Side-chain swaps in a minibinder for a polyhydroxyalkanoic acid system protein

The target was a polyhydroxyalkanoic acid system protein from Planctomycetota.

Target sequence: MPSLTVAVPHALGRQEATGRLKEQFDHVKGRFGNEVSDLVQQWDGDLLSFGFKTFGIRIQGTVASGESEVKVTAELPYAAMLFRGAIEKQVRGELEKILA

Starting binder: NEVKKKIKKIFKKYKKIAEKIIKKIEKKVEEEAKKEGEGEGDSLARIFLTIILYTPAAEELWDEKMKAIRKVLKEDGGEEEEEEQ

Structure prediction before any mutation:
């Protein structure tokens, strides 16, 4: 599966960045638990591994919080590459808001 | 040569369709995000909405694009790596 990678710089430090992401994932879990299936998340320190199925398609990836950047890698179906730029732009923009 | 030109036209056509779909999905992400109110949780929710909304649109557009490409390859015969069957 092709992957999409977005790296967003920040000035929060690793612990604060991870904390914000954990809070955001708690919100998403409550909101989308019924709209997607097989929603999983596993934190290993500052590394999140996530996955879910939507419309019969499995999406999975990682979010790694570093001291000065957060890097998201998502494995998407080949068809999603038709929209790669738009998806990347939205992901980057929202991560920038979280890490501001 | 002639097959390559037809395939390039297909790529240009579906790029324009994709741009229209992008505008619709961006608008819908905003609409769905606002139903939950404003807050820090909204940002990750918008990322999930983006993936959820783009996935079926991408699969549908991909299928249509591939059908158009296969039609060109069948009708004009194979010139290169068209023997995938």
């Amino acid at each position: 599966m092709p992957s999409l990678t977005v790296a967003v710089p920040h000035a929060l430090g690793r612990q604060e960045a991870t904390g914000r992401l954990k809070e955001q994932f708690d919100h998403v879990k409550g909101r989308f638990g019924n709209e997607v299936s097989d929603l999983v998340q596993q934190w290993d320190g500052d590394l999140l591994s996530f996955g879910f199925k939507t419309f019969g398609i499995r999406i999975q990836g990682t979010v790694a919080s570093g001291e000065s950047e957060v890097k998201v890698t998502a494995e998407l179906p080949y068809a999603a590459m038709l929209f790669r730029g738009a998806i990347e732009k939205q992901v980057r923009g929202e991560l920038e808001k979280i890490l501001a | 040569n002639e097959v390559k030109k037809k395939i390039k036209k297909i790529f240009k056509k579906y790029k324009k369709i994709a741009e229209k779909i992008i505008k619709k999905i961006e608008k819908k992400v905003e609409e769905e995000a606002k139903k939950e109110g404003e807050g820090e949780g909204d940002s990750l929710a918008r990322i999930f909405l983006t993936i959820i909304l783009y996935t079926p649109a991408a699969e549908e557009l991909w299928d249509e694009k591939m059908k158009a490409i296969r039609k060109v390859l069948k009708e004009d015969g194979g010139e290169e790596e068209e023997e995938e069957q």

All structures and binding outcomes here were predicted by computer, and none was measured.

The first variant swapped I to Q at position 21, in the binder's first helix, and computed binding stayed about level. Glutamine lay against the target's F83 as isoleucine had, suggesting that this spot tolerated a polar group. The starting sequence remained the working design.

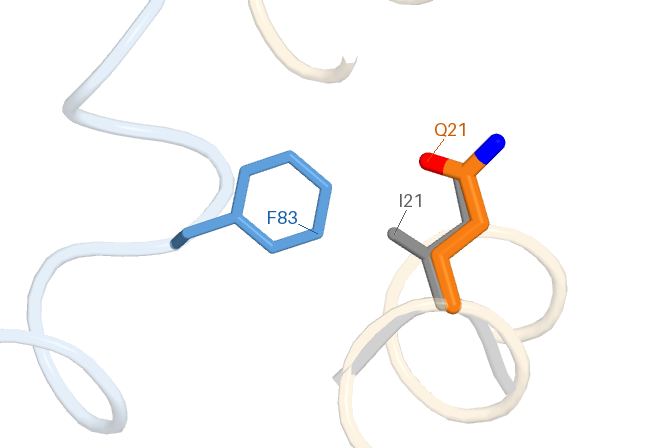
I to Q at position 21 beside target F83, with the old side chain gray, the new one orange and the target blue. Dashes in these pictures mark polar contacts in a single prediction; a bond that most other predictions lack is treated as absent in the text.

With S to P at position 43, L to H at 44 and L to M at 61, all in the second helix, the modelled interaction got much weaker. Proline lost serine's hydrogen bond to target E94, and histidine lost leucine's packing against target F25 and V28. Methionine kept the old contacts, so suspicion fell on the first two swaps, though neither was tested alone.

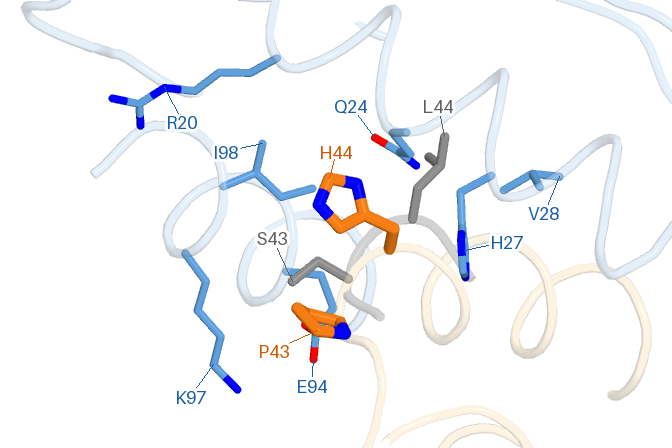
S to P at 43 and L to H at 44, near target Q24, V28, E94 and I98.

Swapping A to Y at position 18, in the first helix, had a negative predicted effect. Alanine had touched target F83, and tyrosine reached L82 as well. The added contact did not explain the decline, although a large ring may have fitted poorly there.

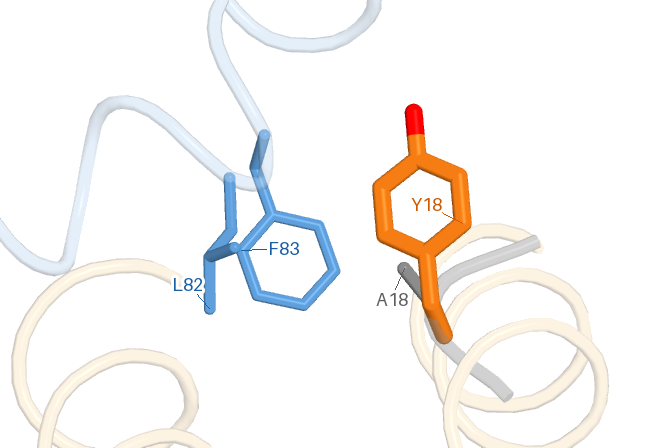
A to Y at 18, with target L82 and F83.

The next variant combined Y to R at position 54, E to Q at 59 and W to R at 62. Computed binding fell steeply, and no reliable bound arrangement emerged. The original residues had covered the target's nonpolar I57, A79, L82, F83 and I87, a surface probably ill suited to charged arginines.

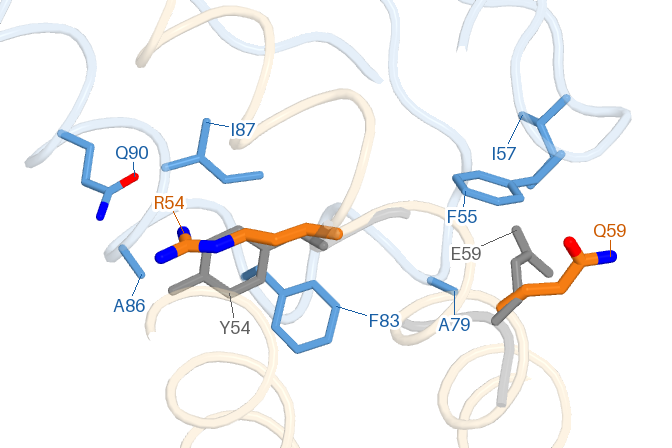
Y to R at 54 and E to Q at 59, near target I57, A79, F83 and I87.

For A to W at position 18, E to W at 32 and Y to I at 54, the predicted effect was strongly negative. The binder's W18 gained a hydrogen bond to the backbone of target L82, W32 lay against target R31 and F32, and I54 kept tyrosine's partners. However, binder I47, T50 and I51 lost contact with target L95, I87 and F52, respectively, so the swaps together may have unsettled the second helix.

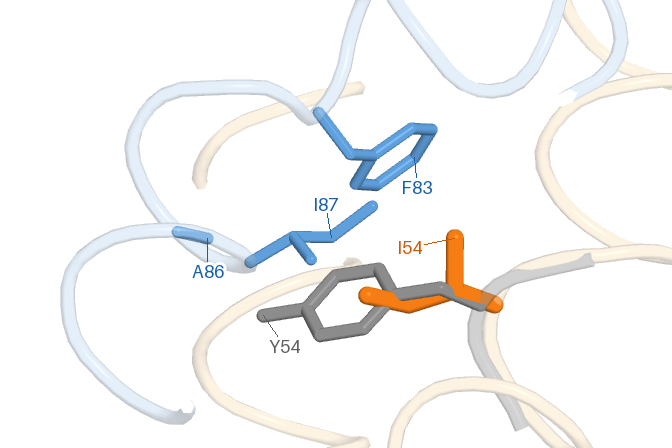
Y to I at 54, with target F83, A86 and I87.

After A to L at position 45, in the second helix, the modelled interaction was about as strong as before. Leucine kept alanine's contact with target F32 and extended to R31. There seemed to be room for the larger group but little reward.

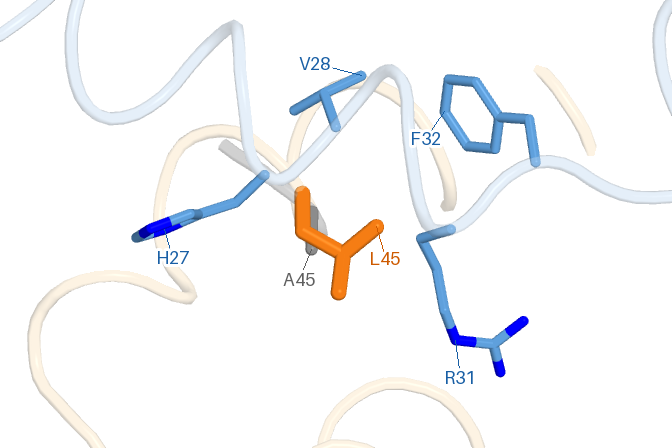
A to L at 45, near target V28, R31 and F32.

Changing T to L at position 55 made no appreciable difference to computed binding. Threonine had touched T54 and I57 on the target's strands, whereas leucine met I57, I59 and P77. These nonpolar partners suited leucine chemically, but the swap was not kept at this stage.

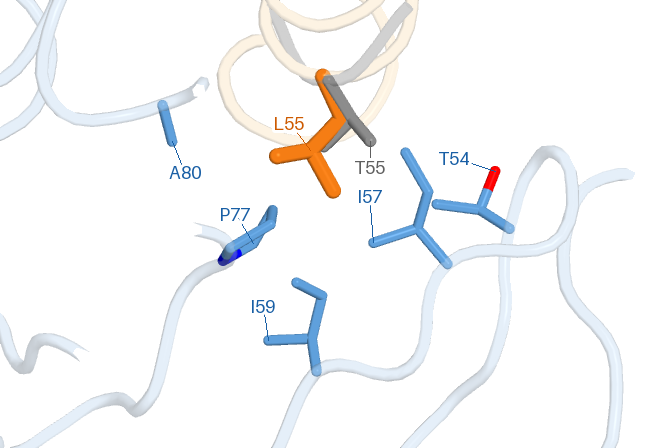
T to L at 55, with target T54, I57, I59 and P77.

The predicted effect of R to F at position 46 was also neutral. Both side chains rested against target E94. Removing a positive charge from beside target K97 might have helped, but no net benefit appeared.

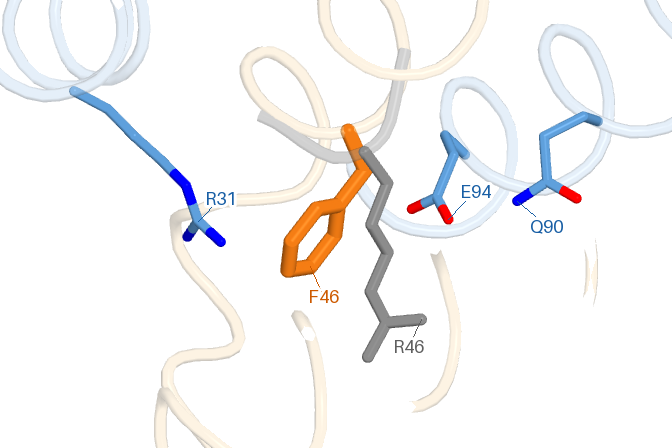
R to F at 46, near target Q90 and E94.

A variant with Y to F at position 54, T to L at 55 and W to G at 62 made the modelled interaction weaker. Phenylalanine kept the ring contacts with target F83 and I87, and the leucine had been harmless alone. Glycine gave up nearly all of tryptophan's packing on target A79 and L82 and tends to destabilize helices, making it the likeliest cause.

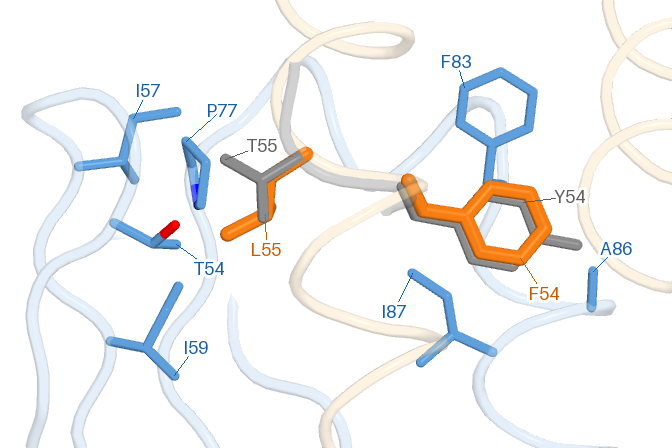
Y to F at 54 and T to L at 55, near target I57, I59, P77, F83 and I87.

With A to P at position 33, S to Y at 43 and A to I at 58, computed binding went down sharply. The complex could not be modelled with confidence, leaving no new contacts to read. Proline could have disrupted the first helix, and isoleucine could have crowded target A79 and F83, where alanine had sat.

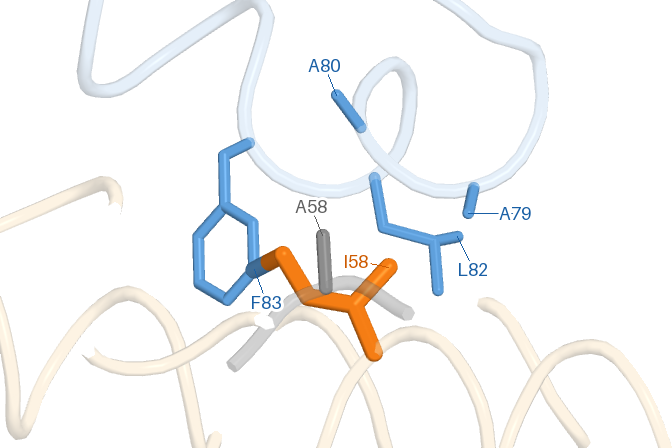
A to I at 58, with target A79, A80, L82 and F83.

Combining I to V at position 22, Y to F at 54 and W to G at 62 gave a negative predicted effect. Valine still met target F83 and A86, and phenylalanine kept tyrosine's partners, while glycine only grazed target A79 and L82. The missing tryptophan again looked responsible, but its removal was never separated from the swap at 54.

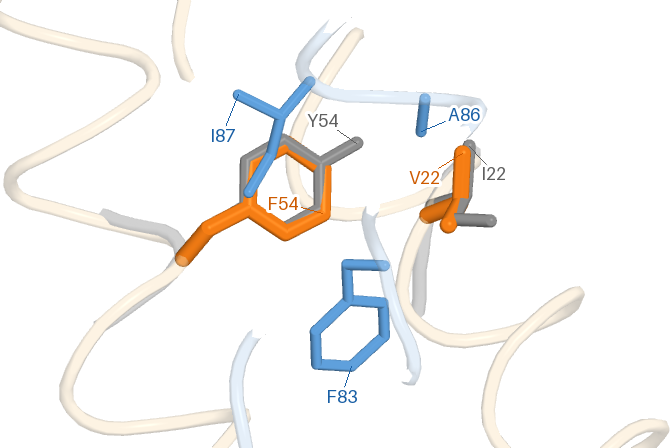
I to V at 22 and Y to F at 54, with target F83, A86 and I87.

When S to Y at position 43 was tried alone, computed binding went up. Serine's hydrogen bond to target E94 gave way to a ring lying across target E94, K97 and I98, and the backbones of binder Y43 and G41 hydrogen-bonded to target Q24. Broader packing and a better seated helix start may have contributed. The earlier decline with this swap therefore seemed to involve its companions. This variant became the working design.

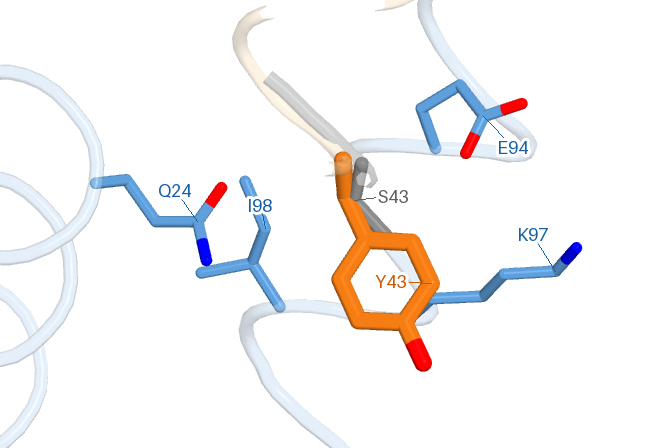
S to Y at 43, with target Q24, E94, K97 and I98.

Onto that design came E to I at position 38, L to I at 44 and T to L at 55, and the modelled interaction got stronger. In the loop between the binder's helices, I38 packed against target F32, where glutamate had made no lasting contact. Binder I44 added target I98 to leucine's partners, and L55 again reached target I59 and P77. The wider nonpolar coverage apparently outweighed the loss of salt bridges from binder E32 and E36 to target R31. No single swap could be credited, and all three entered the working design.

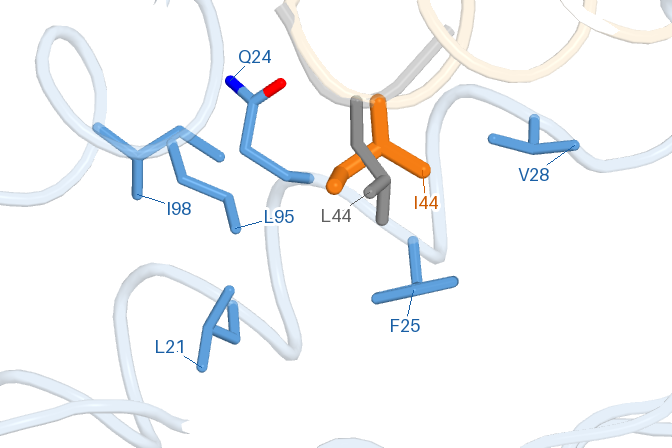
L to I at 44, near target Q24, F25, V28 and I98.

Replacing P with M at position 56, within the second helix, sent computed binding down. Methionine still touched target F55, but binder I51 lost target F52 and binder L55 lost target I57. Proline may have shaped the helix in a way that held these neighbours in place.

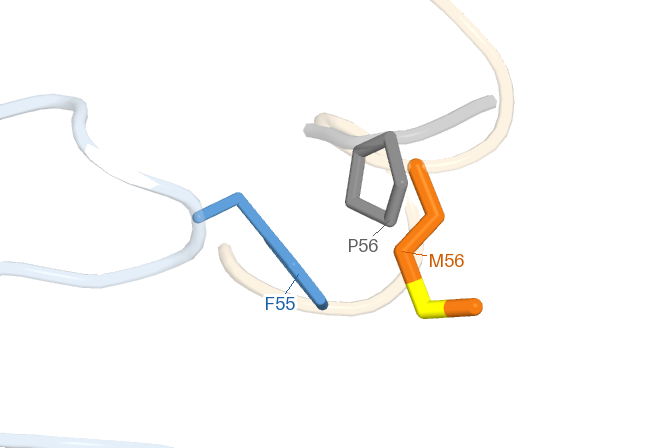
P to M at 56, beside target F55.

Together, Y to S at position 43, F to M at 48 and E to L at 59 left the modelled interaction essentially unchanged. Serine regained its hydrogen bond to target E94, and leucine still touched target I57. Methionine kept phenylalanine's contacts with target V28, F32 and F52 while trading L39 for V36, suggesting that a flexible nonpolar chain could replace the ring. The swaps were not kept.

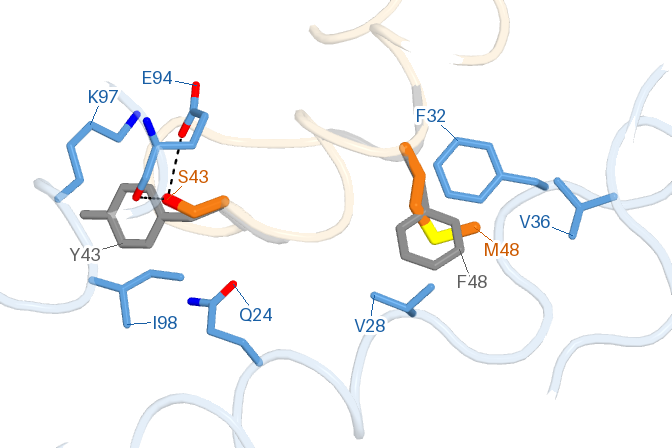
Y to S at 43 and F to M at 48, near target Q24, V28, F32, V36 and E94.

For P to R at position 56, the predicted effect was negative. Arginine kept the contact with target F55 and formed a salt bridge to target E35, yet binder I51 again lost target F52, and binder I52 lost target E35 and V36. The new ion pair seemed unable to repay the disturbed packing.

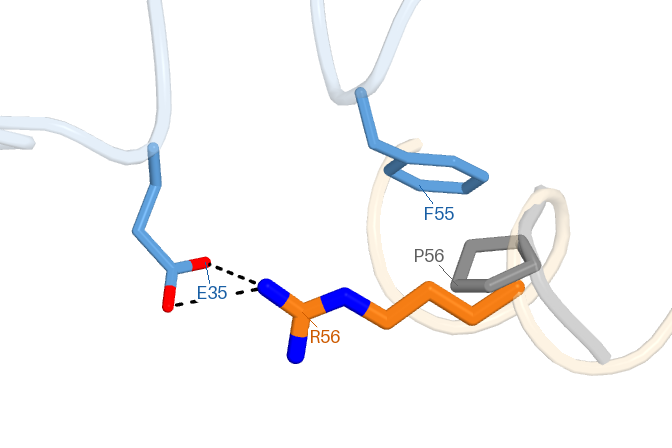
P to R at 56, with target E35 and F55.

Computed binding went down with Y to S at position 43, Y to F at 54 and P to K at 56. Serine hydrogen-bonded to target E94, and the other two residues kept their partners. As with the other replacements of proline, binder I51 lost target F52, which pointed toward position 56 without isolating it.

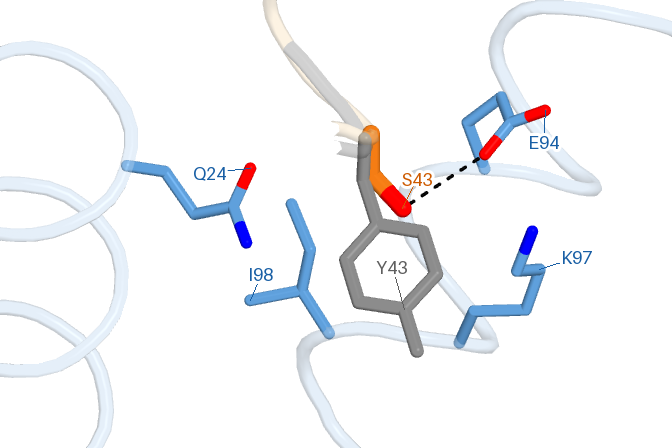
Y to S at 43, near target Q24, E94, K97 and I98.

On its own, Y to S at position 43 left computed binding about the same. Serine gave up packing on target K97 but hydrogen-bonded to E94 and kept the backbone bond to Q24. Tyrosine's earlier advantage thus seemed to depend on context, perhaps fading once the nearby I38 and I44 were present in the binder. The working design kept its tyrosine.

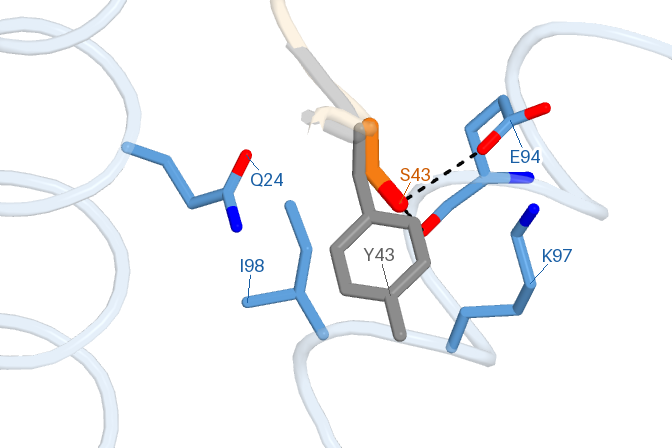
Y to S at 43 as a lone swap, with target Q24, E94, K97 and I98.

The best design overall carried E to I at 38, S to Y at 43, L to I at 44 and T to L at 55. Its modelled interaction was much stronger than that of the starting binder, and its interface was predicted with confidence.

Final binder: NEVKKKIKKIFKKYKKIAEKIIKKIEKKVEEEAKKEGIGEGDYIARIFLTIILYLPAAEELWDEKMKAIRKVLKEDGGEEEEEEQ

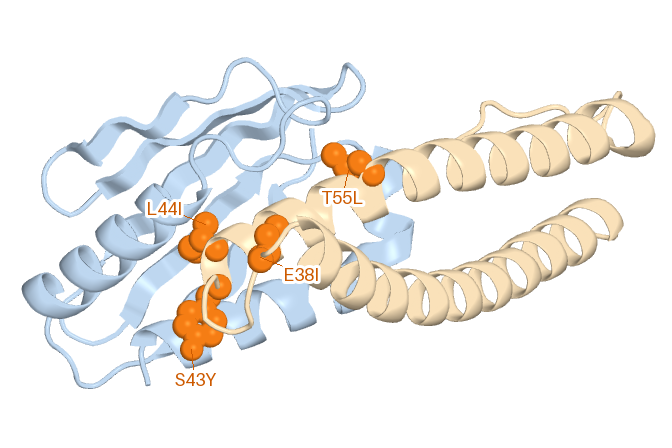
The whole final complex, with the target pale blue, the binder pale orange and the side chains that differ from the start as orange spheres.

The predictions favored a largely nonpolar face on the binder's second helix. Positions 44 and 48 suited hydrophobic side chains against the target's F25, V28 and F32 region, joined by isoleucine at 38 in the loop. Binder I47, I51 and I52 covered target V91, F52 and V36, although they were never varied. Leucine at 55 fitted target I57, I59 and P77, while a ring at 54, alanine at 58 and tryptophan at 62 covered the target helix from A79 to I87. Beside target E94, position 43 accepted tyrosine or serine, with tyrosine ahead only in the earlier setting.

The predictions also favored keeping proline at 56 and a small residue at 18. Combinations that put proline at 33 or 43, histidine at 44, arginine at 54 and 62, or glycine at 62 were disfavored, as were new polar contacts that came with a loss of nonpolar packing.